# Editing a minibinder against UPF0434 protein BFN03_08815

Target sequence: MLIPNGWRGPYVALDATLLGILACPQDKGPLLLVGEELLYNPRLRRAYPIENGIPVLLIDEARDVDAEEHESLLARGQGNLGQPDGADSGPEA

Starting binder sequence: SKTIKEIAEIQKKFLEEQLKKYLEEEPESERTKIVEKQAKKALKELDEAIKKGNPEDIGDAMFRAGTTFIATLGAAKGISPEEFIKQYEEYINQ

Structure prediction before any mutation:
Amino acid sequence: MLIPNGWRGPYVALDATLLGILACPQDKGPLLLVGEELLYNPRLRRAYPIENGIPVLLIDEARDVDAEEHESLLARGQGNLGQPDGADSGPEA
Amino acid sequence: SKTIKEIAEIQKKFLEEQLKKYLEEEPESERTKIVEKQAKKALKELDEAIKKGNPEDIGDAMFRAGTTFIATLGAAKGISPEEFIKQYEEYINQ
């Protein structure tokens, strides 16, 4: 069942519909949801915290993510990143 | 016809009214503090961009303010991004 009118609460705030509309305040691109703890920009390697179920989408509240954590967050992340800026030159498989 | 600065002033006023109403209607909590912090920062940045007058900076600040309010105040009130935008559109057509 989808969330009824008057949708509220942190546990439902980050469903697939809302996640598809959220954008990184820095590059305006899509974000990955990782657990219930952060929203991740894999392009800039910036992580935005989720506090009390509310995304904190502030550039100066974000943290940098190193290469090791980047891979972990990608593996755990949920979301649609199908809008790369420019051609994706990464090899297939 | 309205300039980007005039459009940004209208958006700022709308967002300020939304935040004021939210804070008046909701009991103070950790959630209201998280919403207020982000909303006020976005409004401050929008106001600064308007005062500087650079159209590109104003546009960027308008985008960040809209995104911030949808993600925080909208989420906290349980309204969809589409509903938030409709309320804004109704505001500017009055």
């Amino acid at each position: 069942m989808l969330i009824p009118n008057g949708w509220r609460g942190p546990y439902v705030a980050l469903d697939a519909t809302l996640l598809g509309i959220l954008a990184c305040p820095q590059d305006k691109g899509p974000l990955l949801l990782v657990g219930e703890e952060l929203l991740y920009n894999p392009r800039l390697r910036r992580a935005y915290p989720i506090e009390n179920g509310i995304p904190v989408l502030l550039i100066d509240e974000a943290r940098d993510v190193d290469a090791e954590e980047h891979e972990s967050l990608l593996a755990r992340g949920q979301g649609n990143l199908g809008q790369p800026d420019g051609a994706d030159s990464g090899p297939e498989a | 016809s309205k300039t980007i600065k005039e459009i940004a002033e209208i958006q700022k006023k709308f967002l300020e009214e939304q935040l004021k109403k939210y804070l008046e209607e909701e009991p103070e909590s950790e959630r209201t503090k998280i919403v207020e912090k982000q909303a006020k920062k976005a409004l401050k940045e929008l106001d600064e961009a308007i005062k500087k007058g650079n159209p590109e900076d104003i546009g960027d600040a308008m985008f960040r303010a809209g995104t911030t309010f949808i993600a925080t105040l909208g989420a906290a009130k349980g309204i969809s991004p589409e509903e938030f935008i409709k309320q804004y559109e109704e505001y500017i057509n009055q």

The target was UPF0434 protein BFN03_08815 from Mycobacteriales, possibly a single domain of it, and the binder was a 94-residue minibinder. All structures and binding effects described here were computed, not measured.

The site combined a largely hydrophobic target loop, I54 to L58, with a second stretch running from L18 to K28. The target's acidic D15, E51, D60 and E61 lay nearby. Binder helix 2 followed the loop, with further contacts from helices 3 and 4. Each step was compared with its parent, the best design up to that point.

## Step 1. P81L

When P81L was introduced, predicted binding was essentially unchanged. Proline and leucine at this helix 4 position both rested against target L18 and I21, so the larger side chain found no new partner. The parent was kept.

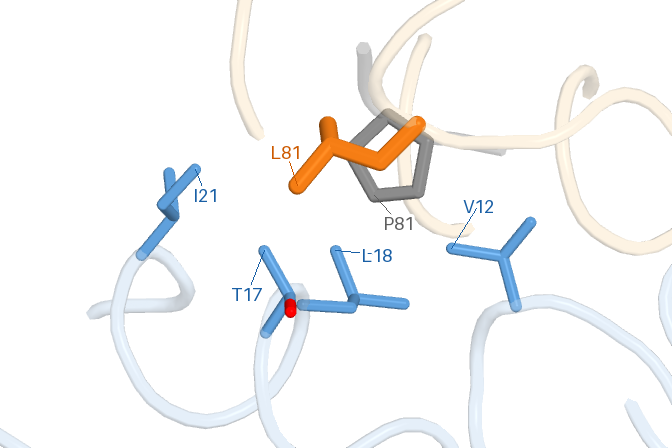
P81L beside target V12, T17, L18 and I21, with the old side chain gray, the new one orange and target residues blue. In every panel, a dashed line is a polar contact in that particular model; the text counts only contacts that most of the models share.

## Step 2. Q38N

In the Q38N variant, the modelled interaction was strengthened. Glutamine in helix 2 had hydrogen-bonded to the backbone of target P55 and L57. The shorter asparagine gave up those bonds but still touched target V56 and L58.

The pose also shifted: binder R31 bonded to the backbone of target N52, and binder A71 met target L22 and P55. Better overall seating probably outweighed the lost bonds. This variant became the parent.

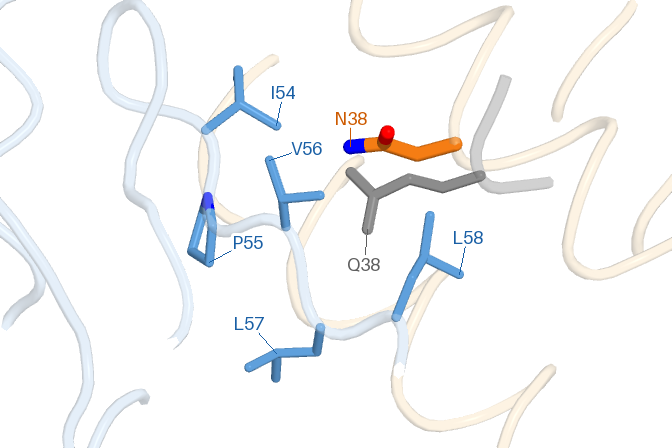
Q38N beside target I54 through L58.

## Step 3. I34V + T67I

After I34V + T67I, predicted binding improved. In helix 2, valine kept contact with target E51 and I54 but not N52. In helix 3, threonine had only grazed target L22, A23 and L57, whereas isoleucine lay against L57, a plausible hydrophobic match. Binder N38 gained a bond to the target P55 backbone and left L58. Neither edit could be credited alone, and both were carried forward.

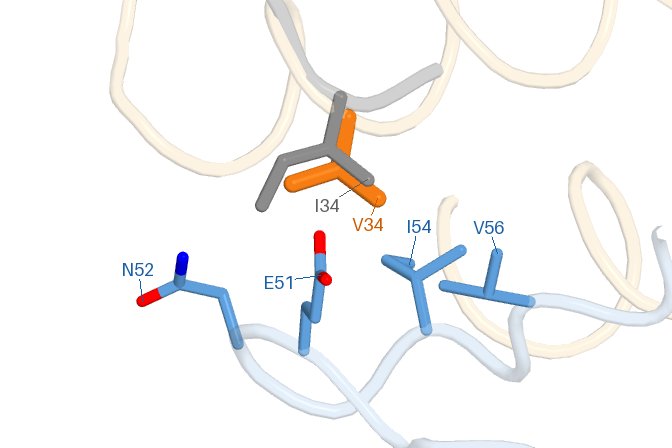
I34V beside target E51, N52, I54 and V56.

## Step 4. G78A

The prediction for G78A was stronger binding. This loop glycine had made no steady target contact, and alanine merely brushed target L2 and I3. Elsewhere, binder K77 formed a salt bridge with target D15, while binder P81 left target L18. Alanine restricts the backbone more than glycine, so it may have helped by steadying the loop. The edit joined the parent.

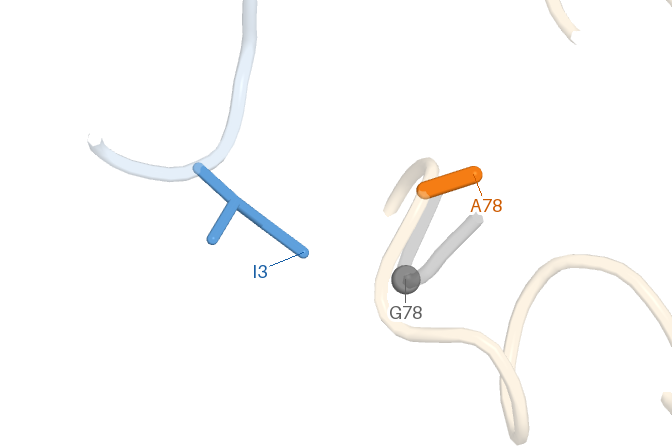
G78A near target I3.

## Step 5. R31Q

With R31Q in the parent, computed binding stayed about the same. Arginine in helix 2 now touched only target I54. Glutamine kept that contact and added a hydrogen bond to the target N52 backbone, which brought no evident benefit. The edit was not adopted.

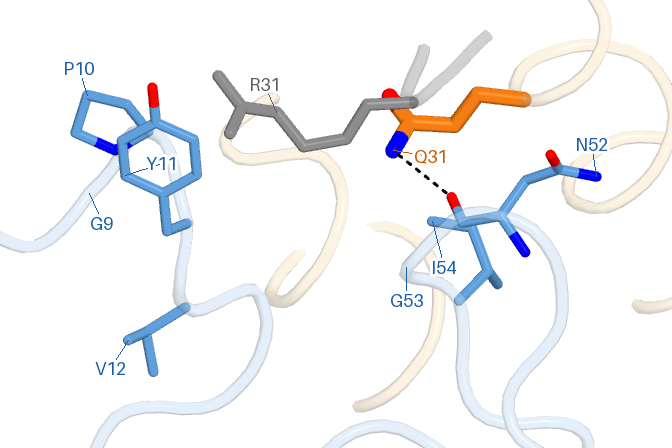
R31Q with target G9 through V12 and N52 through I54.

## Step 6. K37R

In the K37R variant, the predicted interaction was preserved. Both side chains formed a salt bridge from helix 2 to target E51, as expected of a swap that conserves charge. Binder A71 lost contact with target P55 at no apparent cost. The parent stood.

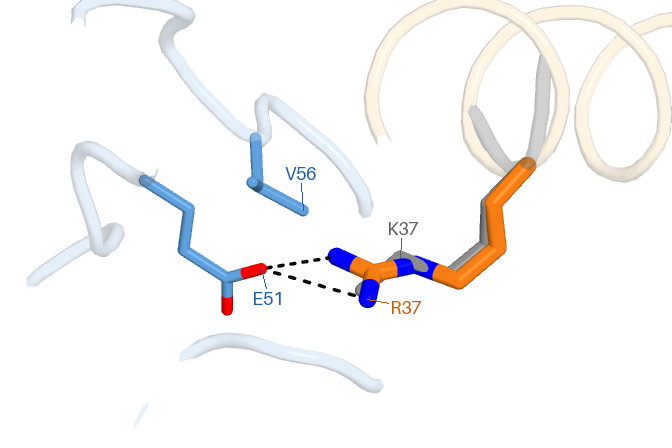
K37R beside target E51 and V56.

## Step 7. E17M

Modelled binding after E17M remained comparable. Neither glutamate nor methionine at this helix 1 position made steady contact with the target, which probably explained the indifference. Binder A71 again slipped from target P55, and the edit was set aside.

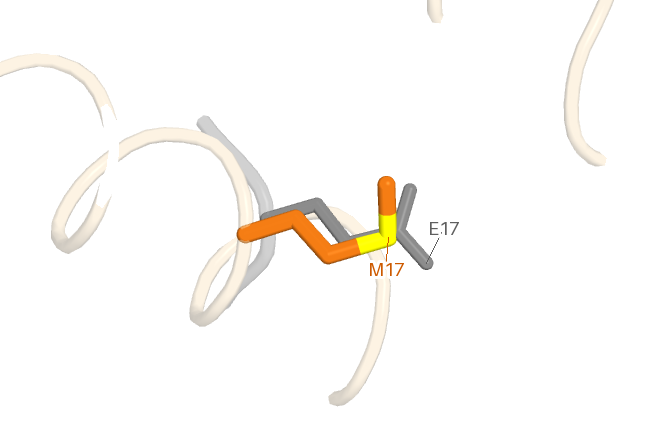
E17M, with no target residue close enough to be drawn.

## Step 8. A71L

A71L was predicted to weaken binding greatly. Alanine in helix 3 had nestled among target L22, P55 and L57, but leucine reached only L22. Binder T68 also lost its hydrogen bond to the target L57 backbone, although binder P81 regained target L18. The space was apparently too tight for leucine, which may have wedged the surfaces apart. Alanine was retained.

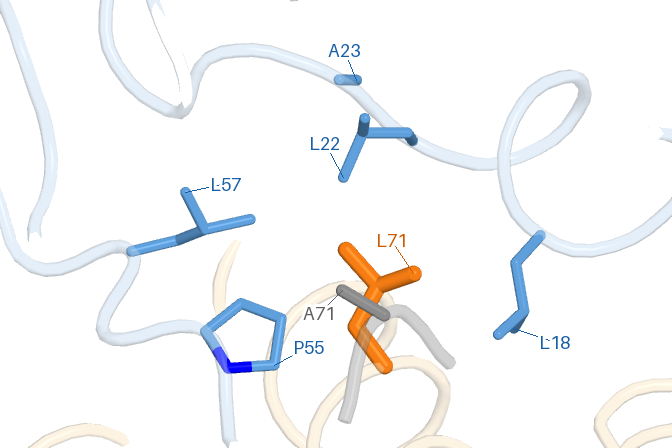
A71L among target L18, L22, A23, P55 and L57.

## Step 9. R31Q + T68I + T72A

When R31Q + T68I + T72A was introduced, predicted binding improved. Binder Q31 again bonded to the target N52 backbone. In helix 3, T68I exchanged a bond to the target L57 backbone for hydrophobic contact with L57 and L58, while T72A nearly withdrew from target I54. Binder I67 gained target P25. Binder N38 lost its bond to target P55, and binder R64 and A71 left target I59 and L57, respectively.

Since R31Q alone had been neutral, the gain probably involved one or both threonine replacements. All three edits entered the parent.

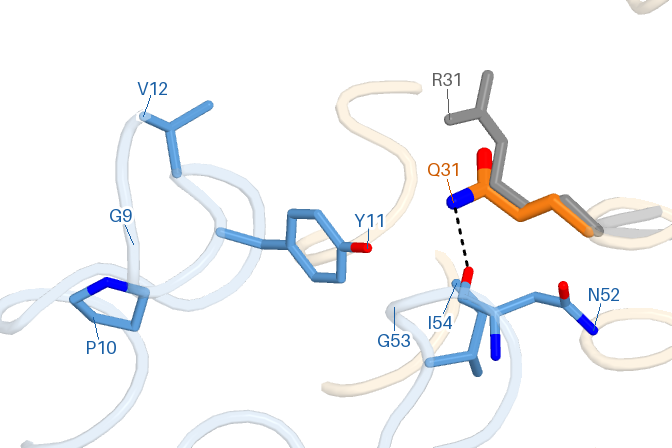
R31Q with target G9 through V12 and N52 through I54.

## Step 10. Q31V + F63I + R64Y

In the Q31V + F63I + R64Y variant, the modelled interaction was weakened. Valine kept target I54 but could not hydrogen-bond to N52. In helix 3, isoleucine preserved phenylalanine's contact with target K28. Tyrosine kept arginine's contact with target P25 and added L58 and I59, bonding to the latter's backbone.

Binder I67 gained target L57, but binder I68 lost it, and binder A71 left target L22. New contacts at the edge may have come at the center's expense. The variant was dropped.

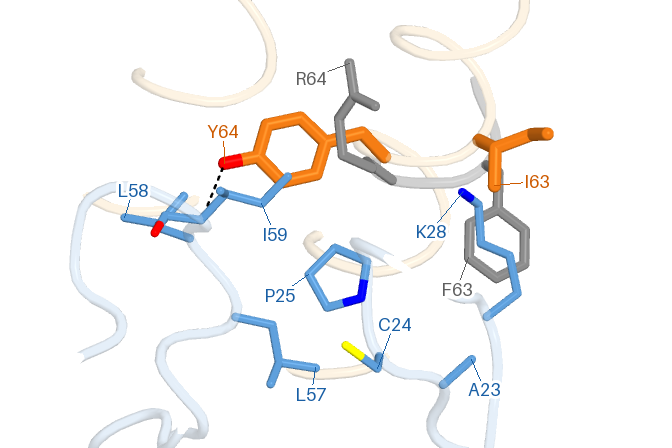
R64Y + F63I beside target P25, K28 and L57 through I59.

## Step 11. N38L + R64A + A71V

Predicted binding after N38L + R64A + A71V deteriorated sharply. Leucine added target L58 to the V56 contact, while alanine at 64 nearly lost target P25. Binder I67 moved from target P25 to A23. Valine at 71 touched target L18 and L57 as well as L22 and P55. Crowding there would agree with step 8, but the three effects could not be separated. The parent was kept.

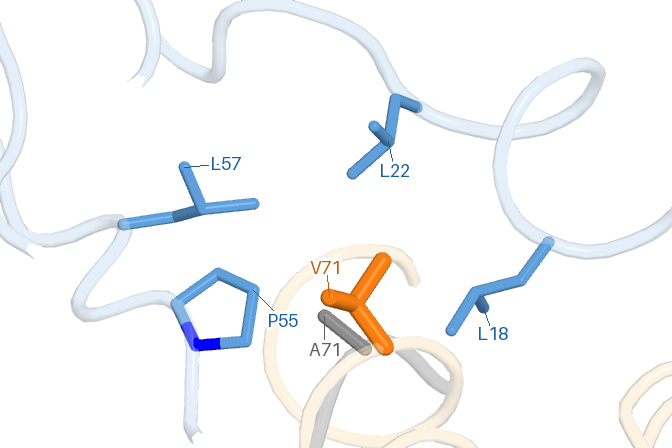
A71V among target L18, L22, P55 and L57.

## Step 12. Q31F + I67L + G74V

The prediction for Q31F + I67L + G74V was much weaker binding. Phenylalanine touched target R8, N52 and I54 but lacked the backbone bond. Leucine spread from target P25 to L22, A23 and L57. Valine in helix 3 pressed against target L18, which glycine had only skimmed.

Binder N38 regained its bond to target P55, but binder A71 and A75 lost target L22 and P55, respectively. Added bulk may have lifted these alanines away. No edit was retained.

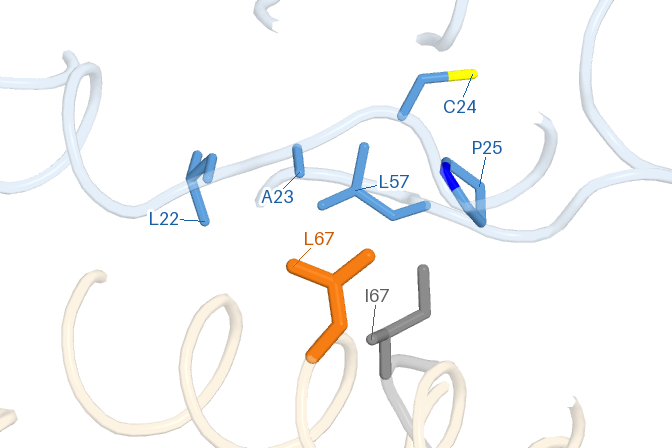
I67L beside target L22 through P25 and L57.

## Step 13. V34Q + A72L

With V34Q + A72L in the parent, computed binding fell steeply. Glutamine hydrogen-bonded to target E51 but gave up valine's hydrophobic contact with I54, which leucine at 72 now engaged. Binder N38 left target V56, and binder I67 left target P25. Either edit could have disturbed the fit around the loop, and the pair was discarded.

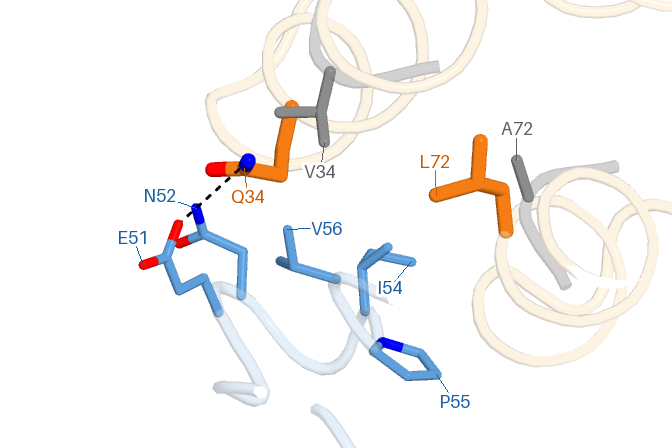
V34Q + A72L beside target E51, N52 and I54 through V56.

## Step 14. N38Q + I67L

In the N38Q + I67L variant, the predicted interaction was preserved. Glutamine restored the bonds to the target P55 and L57 backbone and touched L58 instead of V56. Leucine again added target L22, A23 and L57 to P25, and binder K77 paired with target D15.

These extra contacts brought no net gain, so the parent stood. Leucine's tolerance here suggested that the loss in step 12 owed more to the other edits.

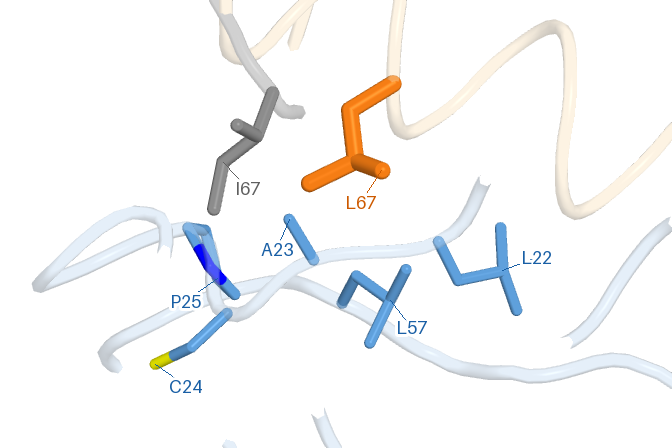
I67L beside target L22 through P25 and L57.

## Step 15. V34A + A75E

Modelled binding after V34A + A75E deteriorated greatly. Alanine at 34 kept target I54 but lost E51, and binder Q31 lost its bond to target N52. Glutamate in helix 3 retained contact with target I54 and P55 and added L14. Placing a charge among these nonpolar residues was probably costly, though trimming position 34 may have contributed. Both edits were dropped.

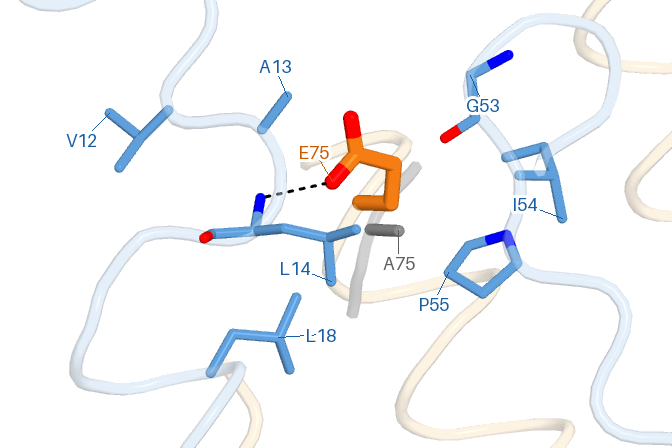
A75E among target V12 through L14, L18 and G53 through P55.

## Step 16. N38E

N38E was predicted to weaken binding severely. Asparagine had lain against target V56, but the variant could not be placed reliably on the target, so its contacts were uncertain. The similarly sized glutamine had been tolerated, which pointed to charge as the cause. A carboxylate cannot donate hydrogen bonds to backbone carbonyls and might be repelled by this acidic site. Asparagine stayed.

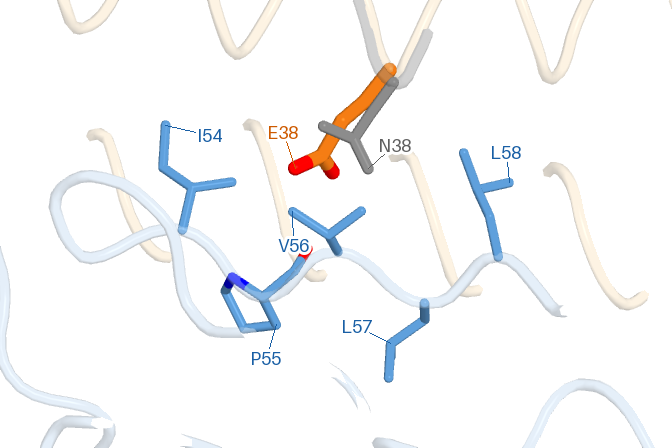
N38E in an uncertain pose near target I54 through L58.

## Step 17. N38M + I68D + A75N

When N38M + I68D + A75N was introduced, predicted binding was much weaker. Methionine extended the contact with target V56 to the whole stretch from P55 to L58. Aspartate scarcely reached target L57 and L58, which isoleucine had covered. Asparagine kept alanine's contacts with target I54 and P55. Polar groups at two hydrophobic contacts offered a likely explanation, though no edit was isolated. The parent was kept.

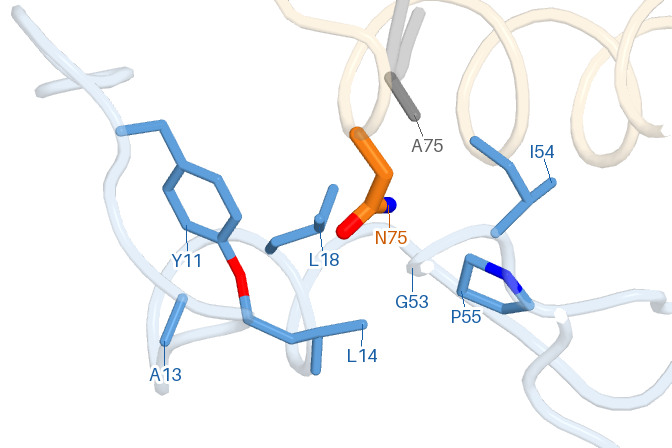
A75N among target Y11, A13, L14, L18 and G53 through P55.

## Step 18. K37R

In the K37R variant of this later parent, the computed interaction was about the same. Lysine had only grazed target E51 and E61, whereas arginine formed salt bridges with both. Such pairs may gain little when competing with water. The edit was not adopted.

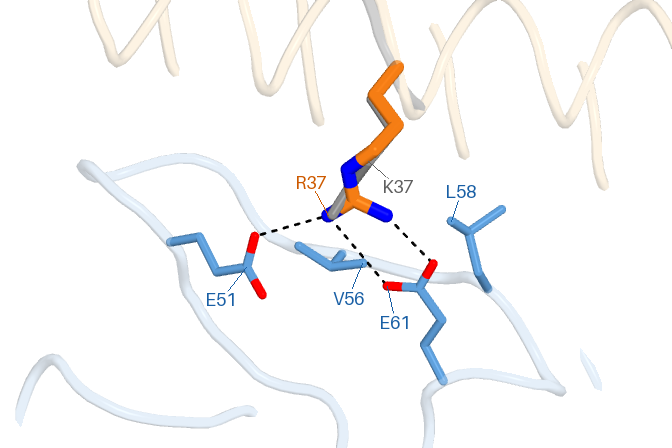
K37R beside target E51, V56, L58 and E61.

## The final design and what the target wants

The best design came from step 9 and carried R31Q, I34V, Q38N, T67I, T68I, G78A and T72A. It was predicted to bind far better than the starting binder, with a confidently modelled interface.

Final binder sequence: SKTIKEIAEIQKKFLEEQLKKYLEEEPESEQTKVVEKNAKKALKELDEAIKKGNPEDIGDAMFRAGIIFIAALGAAKAISPEEFIKQYEEYINQ

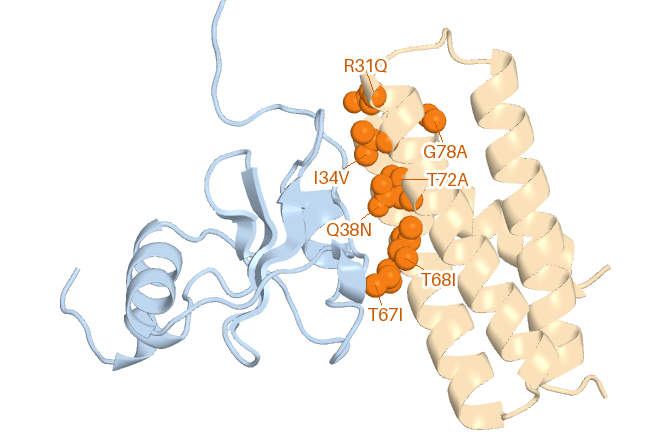
The final complex, with the target pale blue, the binder pale orange and side chains that differ from the start as orange spheres.

The predictions favored a close hydrophobic fit from binder helix 3. Binder I67 met target P25, I68 covered target L57 and L58, and I70 met target I21. Small side chains suited the center, with binder A71 against target L22 and P55, and binder A75 against target I54 and P55. Evidence for alanine was most direct at 71, since positions 72, 74 and 75 were enlarged only alongside other edits.

Along helix 2, the models favored compact hydrophobic residues against target I54, supplied by binder V34 and V35, and a neutral amide at 38. Alanine was preferred to glycine at loop position 78. Binder positions 31, 37 and 81 tolerated some substitution, and binder D60 held a salt bridge to target K28.

The predictions argued most clearly against bulk at binder position 71 and negative charge at 38, and more tentatively against polar or charged groups at 68 and 75. Extra hydrogen bonds and salt bridges were no reliable route to improvement, and designs that kept the small central residues seated fared best.